A tyrosine lies on a strand of the target, a PqqD family protein from Bacillaceae, where both a strand and a helix of a 90-residue minibinder meet it.

Target sequence: MKIIRNQETATTVLENECIVLNLDNGQYFGLEGALKELWIEIENERKDKKDILIKWQSAFDQTEEELSAILNEAIQELTHHKLIKIEDKS

Starting binder: HKKRLRVRLYGFEVTMTKKGGIITLSVKVTDDGEEYEGSVTVAEEDVDEFVEELEEELEEEEVEDEMERKFLRAVIAAFNTRDELLALQQ

Predicted complex (target, then binder):
């Protein structure tokens, strides 16, 4: 599973959050915590979900099970607001 | 010392108008049932300086209220993406 930013977005990076404008509907979202971490992770290129989870296991004080659930929730939130796309590689 | 991740999202509503070289920006931030709103009026030629002053206020911790800090960050983000926002609202 590859995760990529929707190209129709504009980002402002701040100290503890990213604020993202959805260019399709004009809505602004403040991304904190796991949402910010995921958003930054996919800034320059699409990323495999497994690679993100591995990085988070070394960076954050939570179990693999907890981080996997958090990453899934973060993906669901960003997809719901059309800030990311899910891509299968063939 | 590692920190713990959680999913945190907030949104804000923005209205930006430009008339006669003057930008009027109205912002309403909503986070977990709390709201904070206000407006600013800035000459277009002064926007960059105005944003720099806001960034300094946040960095120097002159504003302590969390919702007011989120409002100021939303103002910064709106001005950072003003060309995109104005295009969407016209």
């Amino acid at each position: 599973m590859k995760i990529i930013r929707n190209q129709e977005t504009a980002t402002t990076v701040l100290e503890n959050e990213c604020i993202v404008l959805n260019l399709d509907n004009g809505q602004y979202f403040g991304l904190e915590g796991a949402l910010k971490e995921l958003w930054i992770e996919i800034e320059n290129e699409r990323k495999d979900k497994k690679d993100i989870l591995i990085k988070w296991q070394s960076a954050f004080d939570q179990t693999e099970e907890e981080l996997s659930a958090i990453l899934n929730e973060a993906i669901q939130e960003l997809t719901h607001h059309k800030l990311i796309k899910i891509e299968d590689k063939s | 010392h590692k920190k713990r991740l959680r999913v945190r999202l907030y949104g804000f509503e923005v209205t930006m108008t430009k008339k006669g070289g003057i930008i009027t920006l109205s912002v309403k931030v909503t986070d977990d049932g709390e709201e904070y709103e206000g407006s600013v009026t800035v000459a277009e030629e002064d926007v960059d300086e105005f944003v720099e002053e806001l960034e300094e206020e946040l960095e120097e911790e002159e504003v302590e209220d969390e919702m007011e800090r989120k409002f100021l960050r939303a103002v910064i983000a709106a001005f950072n993406t003003r060309d995109e926002l104005l295009a969407l609202q016209q």

All structures and binding effects here are computed, not measured, and may be mistaken. Each design mutates the incumbent, the best binder so far, and its mutations are discarded unless it becomes the new incumbent.

## Design 1: position 81

Binder T81, in the second helix, hydrogen-bonds to that tyrosine, target Y28. What does T81->N do?

Prediction: Computed binding is greatly reduced. The asparagine bonds to target T12 instead, and binder N80 loses its own bond there. Giving up the link to Y28 is the likely cost.

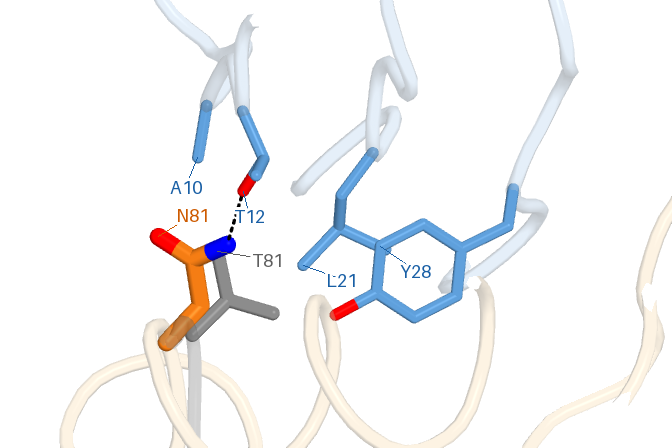
T81->N, with the old side chain gray, the new one orange, and target A10, T12, L21 and Y28 blue. Throughout, dashed lines are the polar contacts of just the one model drawn; the text counts only contacts that most of the models share.

## Design 2: positions 6 and 7

Binder R6 makes a backbone hydrogen bond with target A34, while V7 starts the first strand against target L35, E73 and A74. How do R6->Q and V7->R fare?

Prediction: The calculation disfavors them. These contacts persist, and R7 adds salt bridges to target E73 and E77, but binder L9 leaves target H81. A partly nonpolar site may suit arginine poorly, though neither mutation is tested alone.

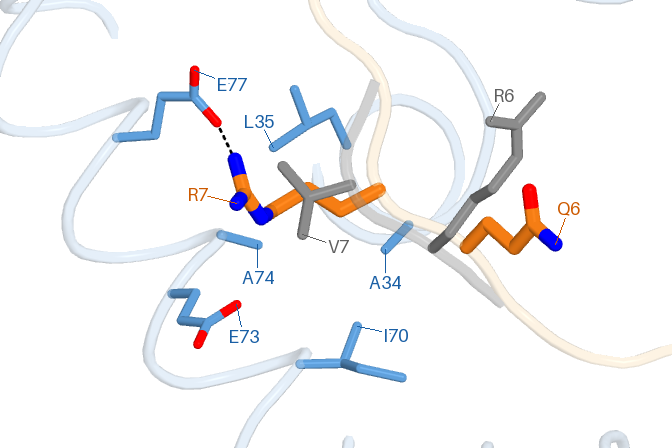
R6->Q and V7->R near target A34, L35, E73 and E77.

## Design 3: positions 5 and 88

In the binder's opening loop, L5 nestles among target A34, W56, F60 and I70; helical L88 touches target L21 and L23. What follows from L5->R with L88->K?

Prediction: Modelled binding falls sharply. R5 only grazes the hydrophobic patch, and its neighbors lose bonds to target D61 and E66. K88 stays on L23 and bonds to its backbone, so the charge at position 5 is the likelier cause.

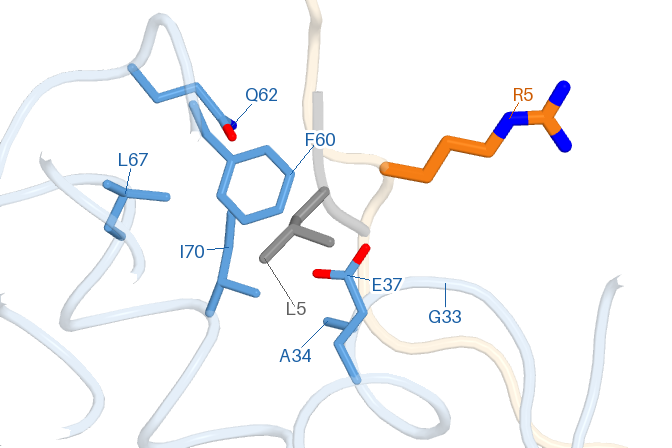
L5->R among target A34, F60, L67 and I70.

## Design 4: position 10

Binder strand residue Y10 lies against target E17, G30 and E32, hydrogen-bonding to E17. What is the effect of Y10->F?

Prediction: Expected binding is reduced. Packing and the backbone bond to G30 remain, but the E17 bond disappears. The hydroxyl probably helps this particular ring sit between acidic side chains.

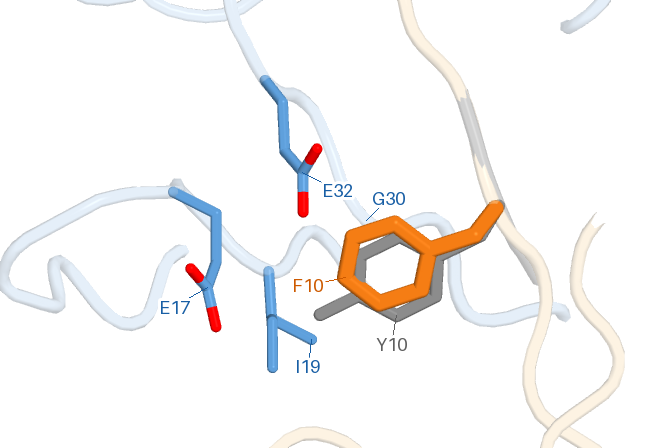
Y10->F beside target E17, I19, G30 and E32.

## Design 5: position 77

From the binder's helix, A77 rests on target T12 and I19. How does A77->Q compare?

Prediction: It is disfavored by the calculation. Glutamine reaches target Y28 and bonds to the I19 backbone, but leaves T12, which also loses its bond with binder N80. A longer side chain may disturb the helix's close fit.

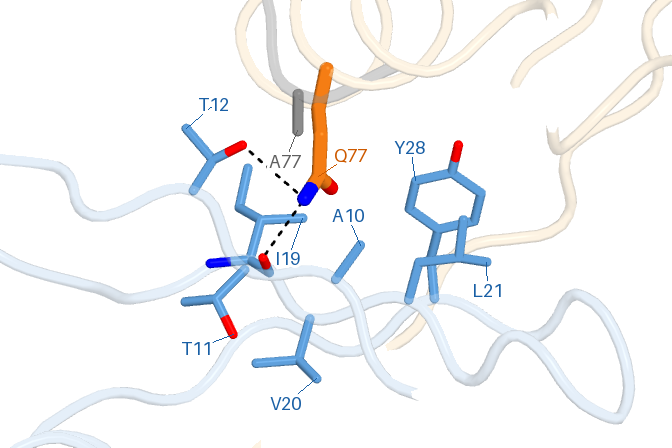
A77->Q near target T12, I19 and Y28.

## Design 6: positions 76 and 85

On the same helix, I76 brushes target L14 and L85 leans on target Y28. What happens with I76->T and L85->A?

Prediction: The pair reduces predicted binding. T76 remains peripheral, while A85 scarcely reaches Y28. Lost nonpolar cover for that ring is a plausible cause, although T76 may contribute.

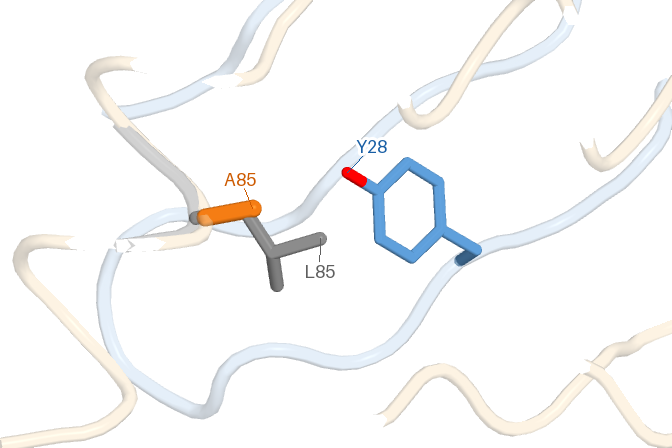
L85->A beside target Y28.

## Design 7: positions 8 and 9

Along the binder's strand, R8 forms a salt bridge with target E32, and L9 contacts target F29, L35 and H81. Do R8->K and L9->V matter?

Prediction: Computed binding is essentially unchanged. The salt bridge and H81 contact go, but the backbone bond to E32 and packing against F29 and L35 survive and apparently suffice.

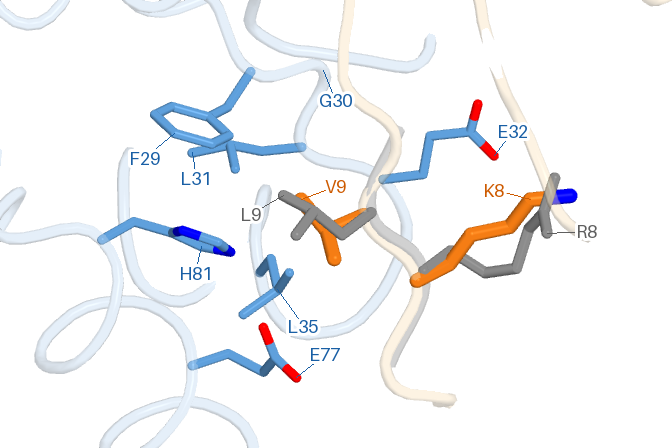
R8->K and L9->V with target F29, E32, L35 and H81.

## Design 8: positions 3 and 5

Binder K3 touches target F60 and pairs with the D61 backbone; binder L5 fills the hydrophobic patch and bonds through its backbone to target Q62. What about K3->Y with L5->F?

Prediction: The calculation has no clear preference. F5 keeps the patch and extends to target G33, E37 and L67, while the loop's bonds to D61 and Q62 vanish. Extra packing may offset those losses.

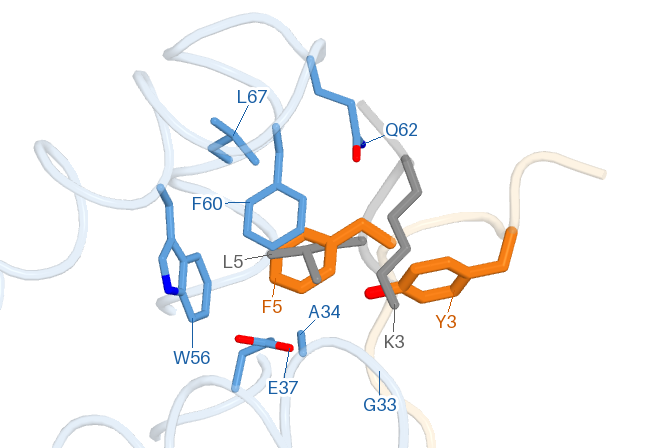
K3->Y and L5->F near target A34, E37, W56 and F60.

## Design 9: positions 3 and 76

With binder K3 against target F60 and D61, and binder I76 at the fringe of target L14, what do K3->V and I76->M bring?

Prediction: Modelled binding stays about level. V3 loses the D61 bond and only skims F60, and M76 is as marginal as isoleucine. Neither side chain seems to contribute much.

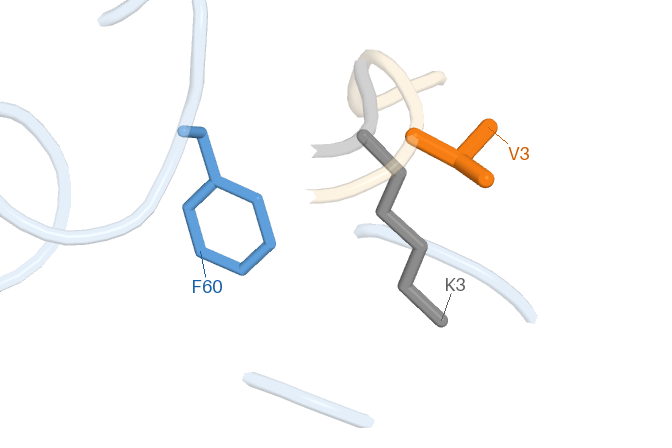
K3->V beside target F60.

## Design 10: position 4

Binder loop residue R4 bonds to the target's D61 backbone, touches Q62 and forms a salt bridge with E66. How does R4->S fare?

Prediction: Little changes in predicted binding. Serine retains only the Q62 contact. Arginine's polar bonds may be worth little because water competes for them.

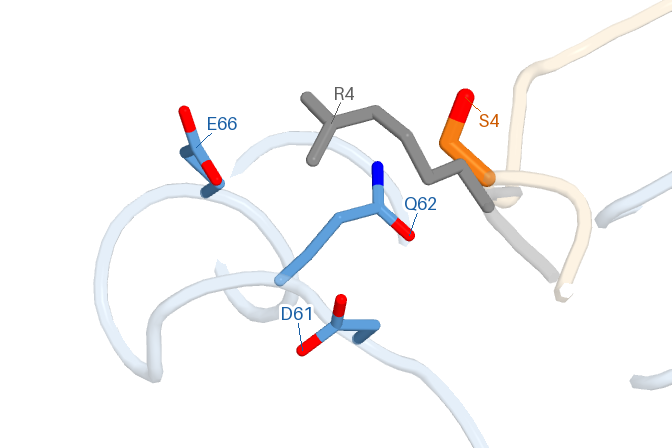
R4->S with target D61, Q62 and E66.

## Design 11: positions 70 and 73

On the binder's helix, K70 and R73 form salt bridges with target E32 and E17 respectively, and R73 also touches target L14. What results from K70->E and R73->W?

Prediction: The calculation disfavors this design. Both bridges are gone, E70 sits near the like-charged E32, and W73 keeps only L14. This acidic stretch probably prefers positive partners, though the mutations' shares are unknown.

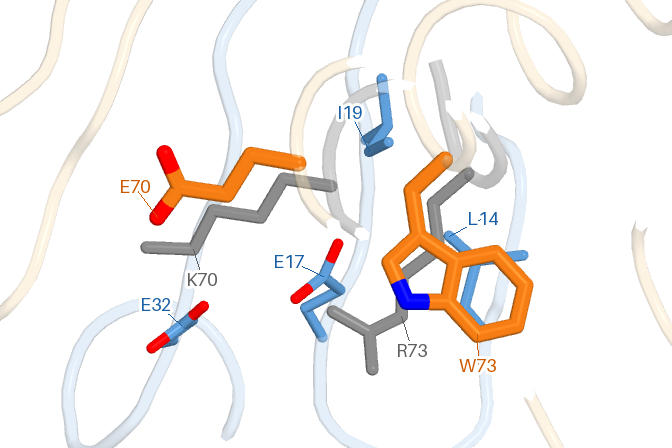
K70->E and R73->W near target L14, E17 and E32.

## Design 12: positions 77 and 81

Binder A77 meets target T12 and I19, and binder T81 bonds to target Y28. What if A77->V and T81->V come together?

Prediction: Expected binding drops steeply. V77 adds contact with Y28, V81 cannot hydrogen-bond to it, and binder N80 loses its bond to T12. Crowding and the missing hydroxyl may both contribute.

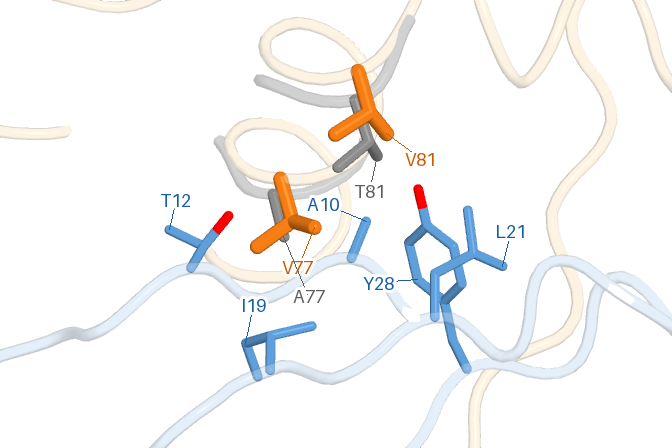
A77->V and T81->V among target T12, I19, L21 and Y28.

## Design 13: position 10

Binder Y10 still bonds to target E17 and lies over G30 and E32. What does Y10->I do?

Prediction: Computed binding is improved, making this the incumbent. Isoleucine leaves E17 but keeps G30 and E32, and binder F12 gains contact with target F29 and G30. A beta-branched residue may seat the strand better, so the E17 bond appears dispensable.

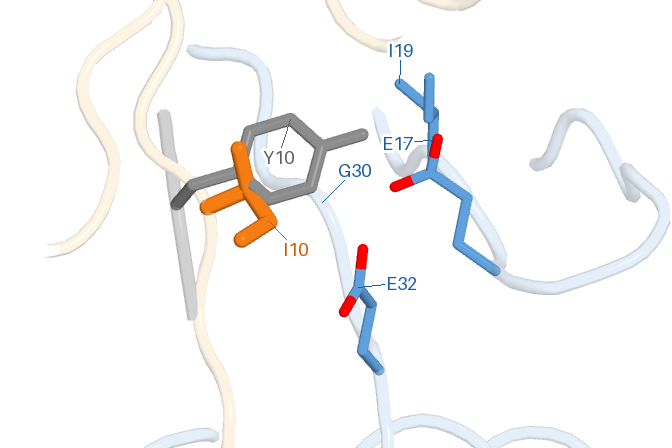
Y10->I beside target E17, I19, G30 and E32.

## Design 14: position 3

Binder K3 now holds target D61 through the backbone alone. Does K3->M make a difference?

Prediction: Modelled binding is much the same. Methionine keeps that bond, which needs no particular side chain. The bridge from binder K70 to target E32, absent in the incumbent, reappears without evident benefit.

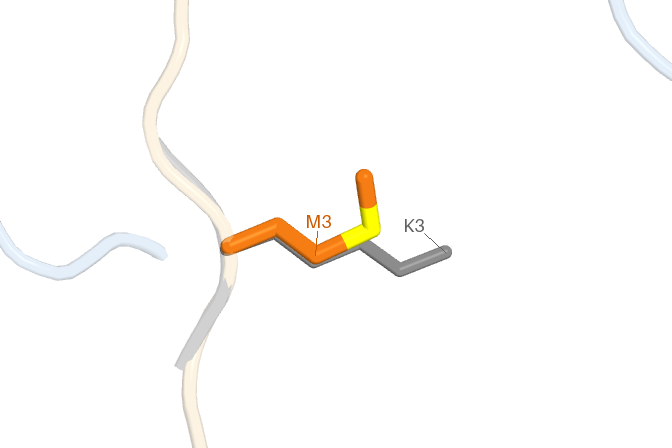
K3->M, with no target residue near enough to draw.

## Design 15: position 7

Binder V7 sits against target L35, E73 and A74. How does V7->A compare?

Prediction: The mutation reduces predicted binding. Alanine no longer reaches A74, suggesting that valine's methyl groups usefully fill this space.

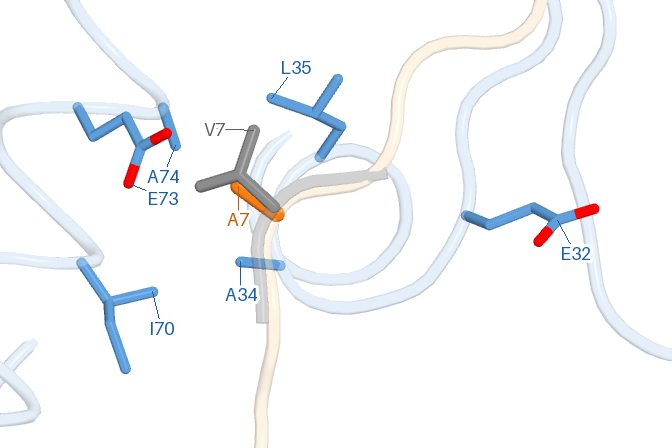
V7->A near target L35, E73 and A74.

## Design 16: positions 2 and 77

Binder K2 bonds to the target's S58 backbone and touches F60 and D61; binder A77 faces target T12 and I19. What comes of K2->A with A77->I?

Prediction: They are strongly disfavored by the calculation. A2 nearly loses touch with the target. I77 trades T12 for target L14 and Y28, and binder R73 loses its packing on target L14 and E17. Bulk at 77 is again suspect, though the loop's losses may add to it.

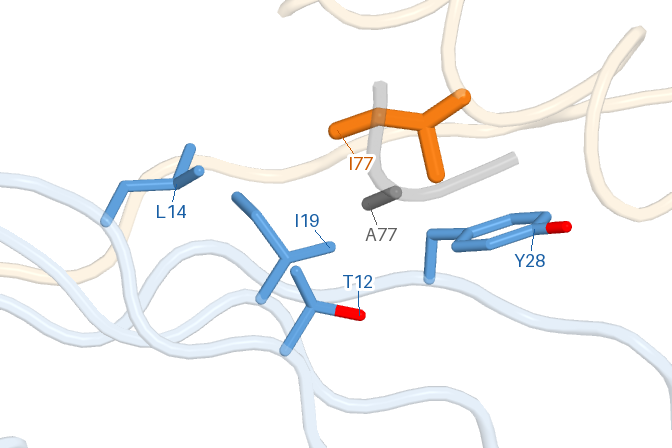
A77->I among target T12, L14, I19 and Y28.

## Design 17: positions 1 and 10

Binder H1 has no lasting target contact, while I10 lies on target G30 and E32. How do H1->S and I10->W fare?

Prediction: The calculation favors them, and both enter the incumbent. Tryptophan reaches target I19 and hydrogen-bonds to E32, although binder F12 gives up target F29 and G30. Since S1 remains free, the broad indole with its NH donor probably explains the gain.

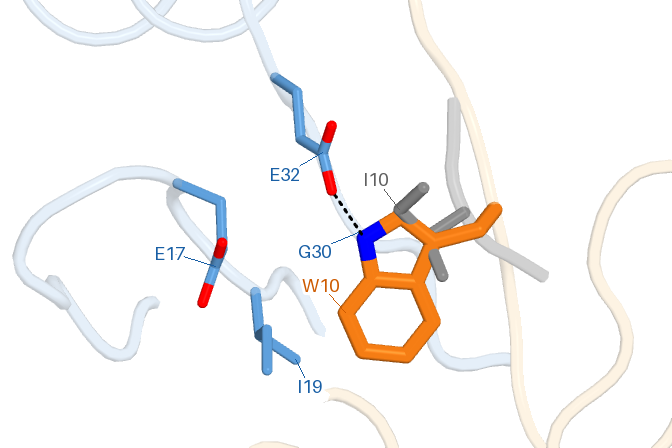
I10->W beside target E17, I19, G30 and E32.

## Design 18: positions 11 and 80

Binder strand residue G11 hardly meets target Y28, F29 and G30, and helical N80 hydrogen-bonds to target T12. What do G11->F and N80->A bring?

Prediction: Expected binding improves, and this design becomes the incumbent. F11 lies against F29, while A80 touches T12 without the bond. Aromatic packing may help, as may alanine's preference for helices; the effects are not separated.

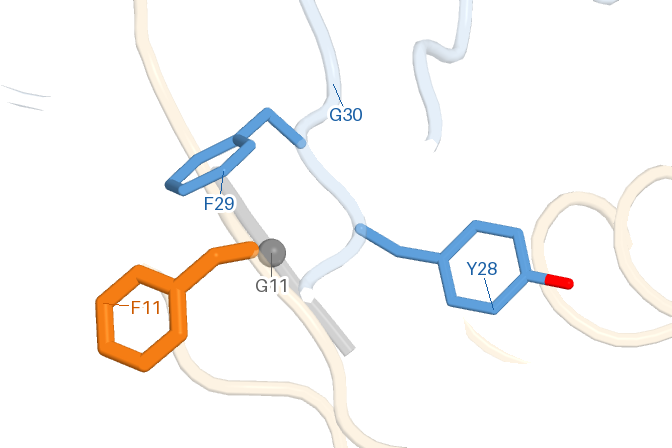
G11->F with target Y28, F29 and G30.

## Design 19: positions 4 and 10

Binder R4 engages target D61, Q62 and E66, and binder W10 spans target I19, G30 and E32. What follows from R4->K and W10->V?

Prediction: Computed binding is reduced. K4 keeps only Q62, and V10 loses I19 and the hydrogen bond to E32. Because serine is tolerated at position 4, removing tryptophan is the likelier cause.

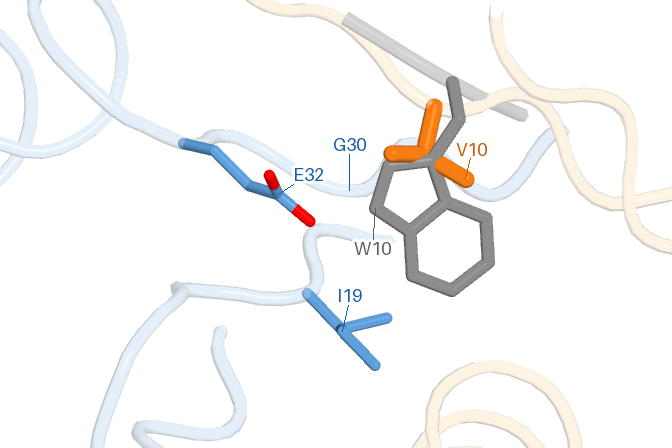
W10->V near target I19, G30 and E32.

## What the target wants

Design 18 is the overall best, with predicted binding greatly improved over the start. It carries H1->S, Y10->W (by way of isoleucine), G11->F and N80->A.

Final binder: SKKRLRVRLWFFEVTMTKKGGIITLSVKVTDDGEEYEGSVTVAEEDVDEFVEELEEELEEEEVEDEMERKFLRAVIAAFATRDELLALQQ

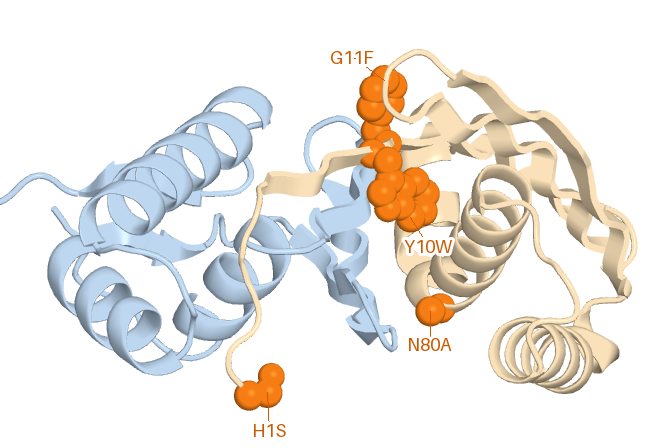
The final complex, with the target pale blue, the binder pale orange and side chains that differ from the start as orange spheres.

The predictions favor a binder strand whose backbone pairs with target Y28, G30 and E32. On and just before that strand, they favor a large hydrophobic residue at 5, valine at 7 and a nonpolar residue at 9. Tryptophan at 10 and phenylalanine at 11 also appear favored, though each arrives with another mutation. Binder positions 3 and 4 tolerate change.

On the binder's helix, the calculation prefers positive charges at 70 and 73, a small alanine at 77, and threonine at 81 and leucine at 85 to engage target Y28. It argues against charge in the hydrophobic patch around binder position 5, shrinking 7, enlarging 77, and giving up the hydrogen bond from 81 to the target's tyrosine.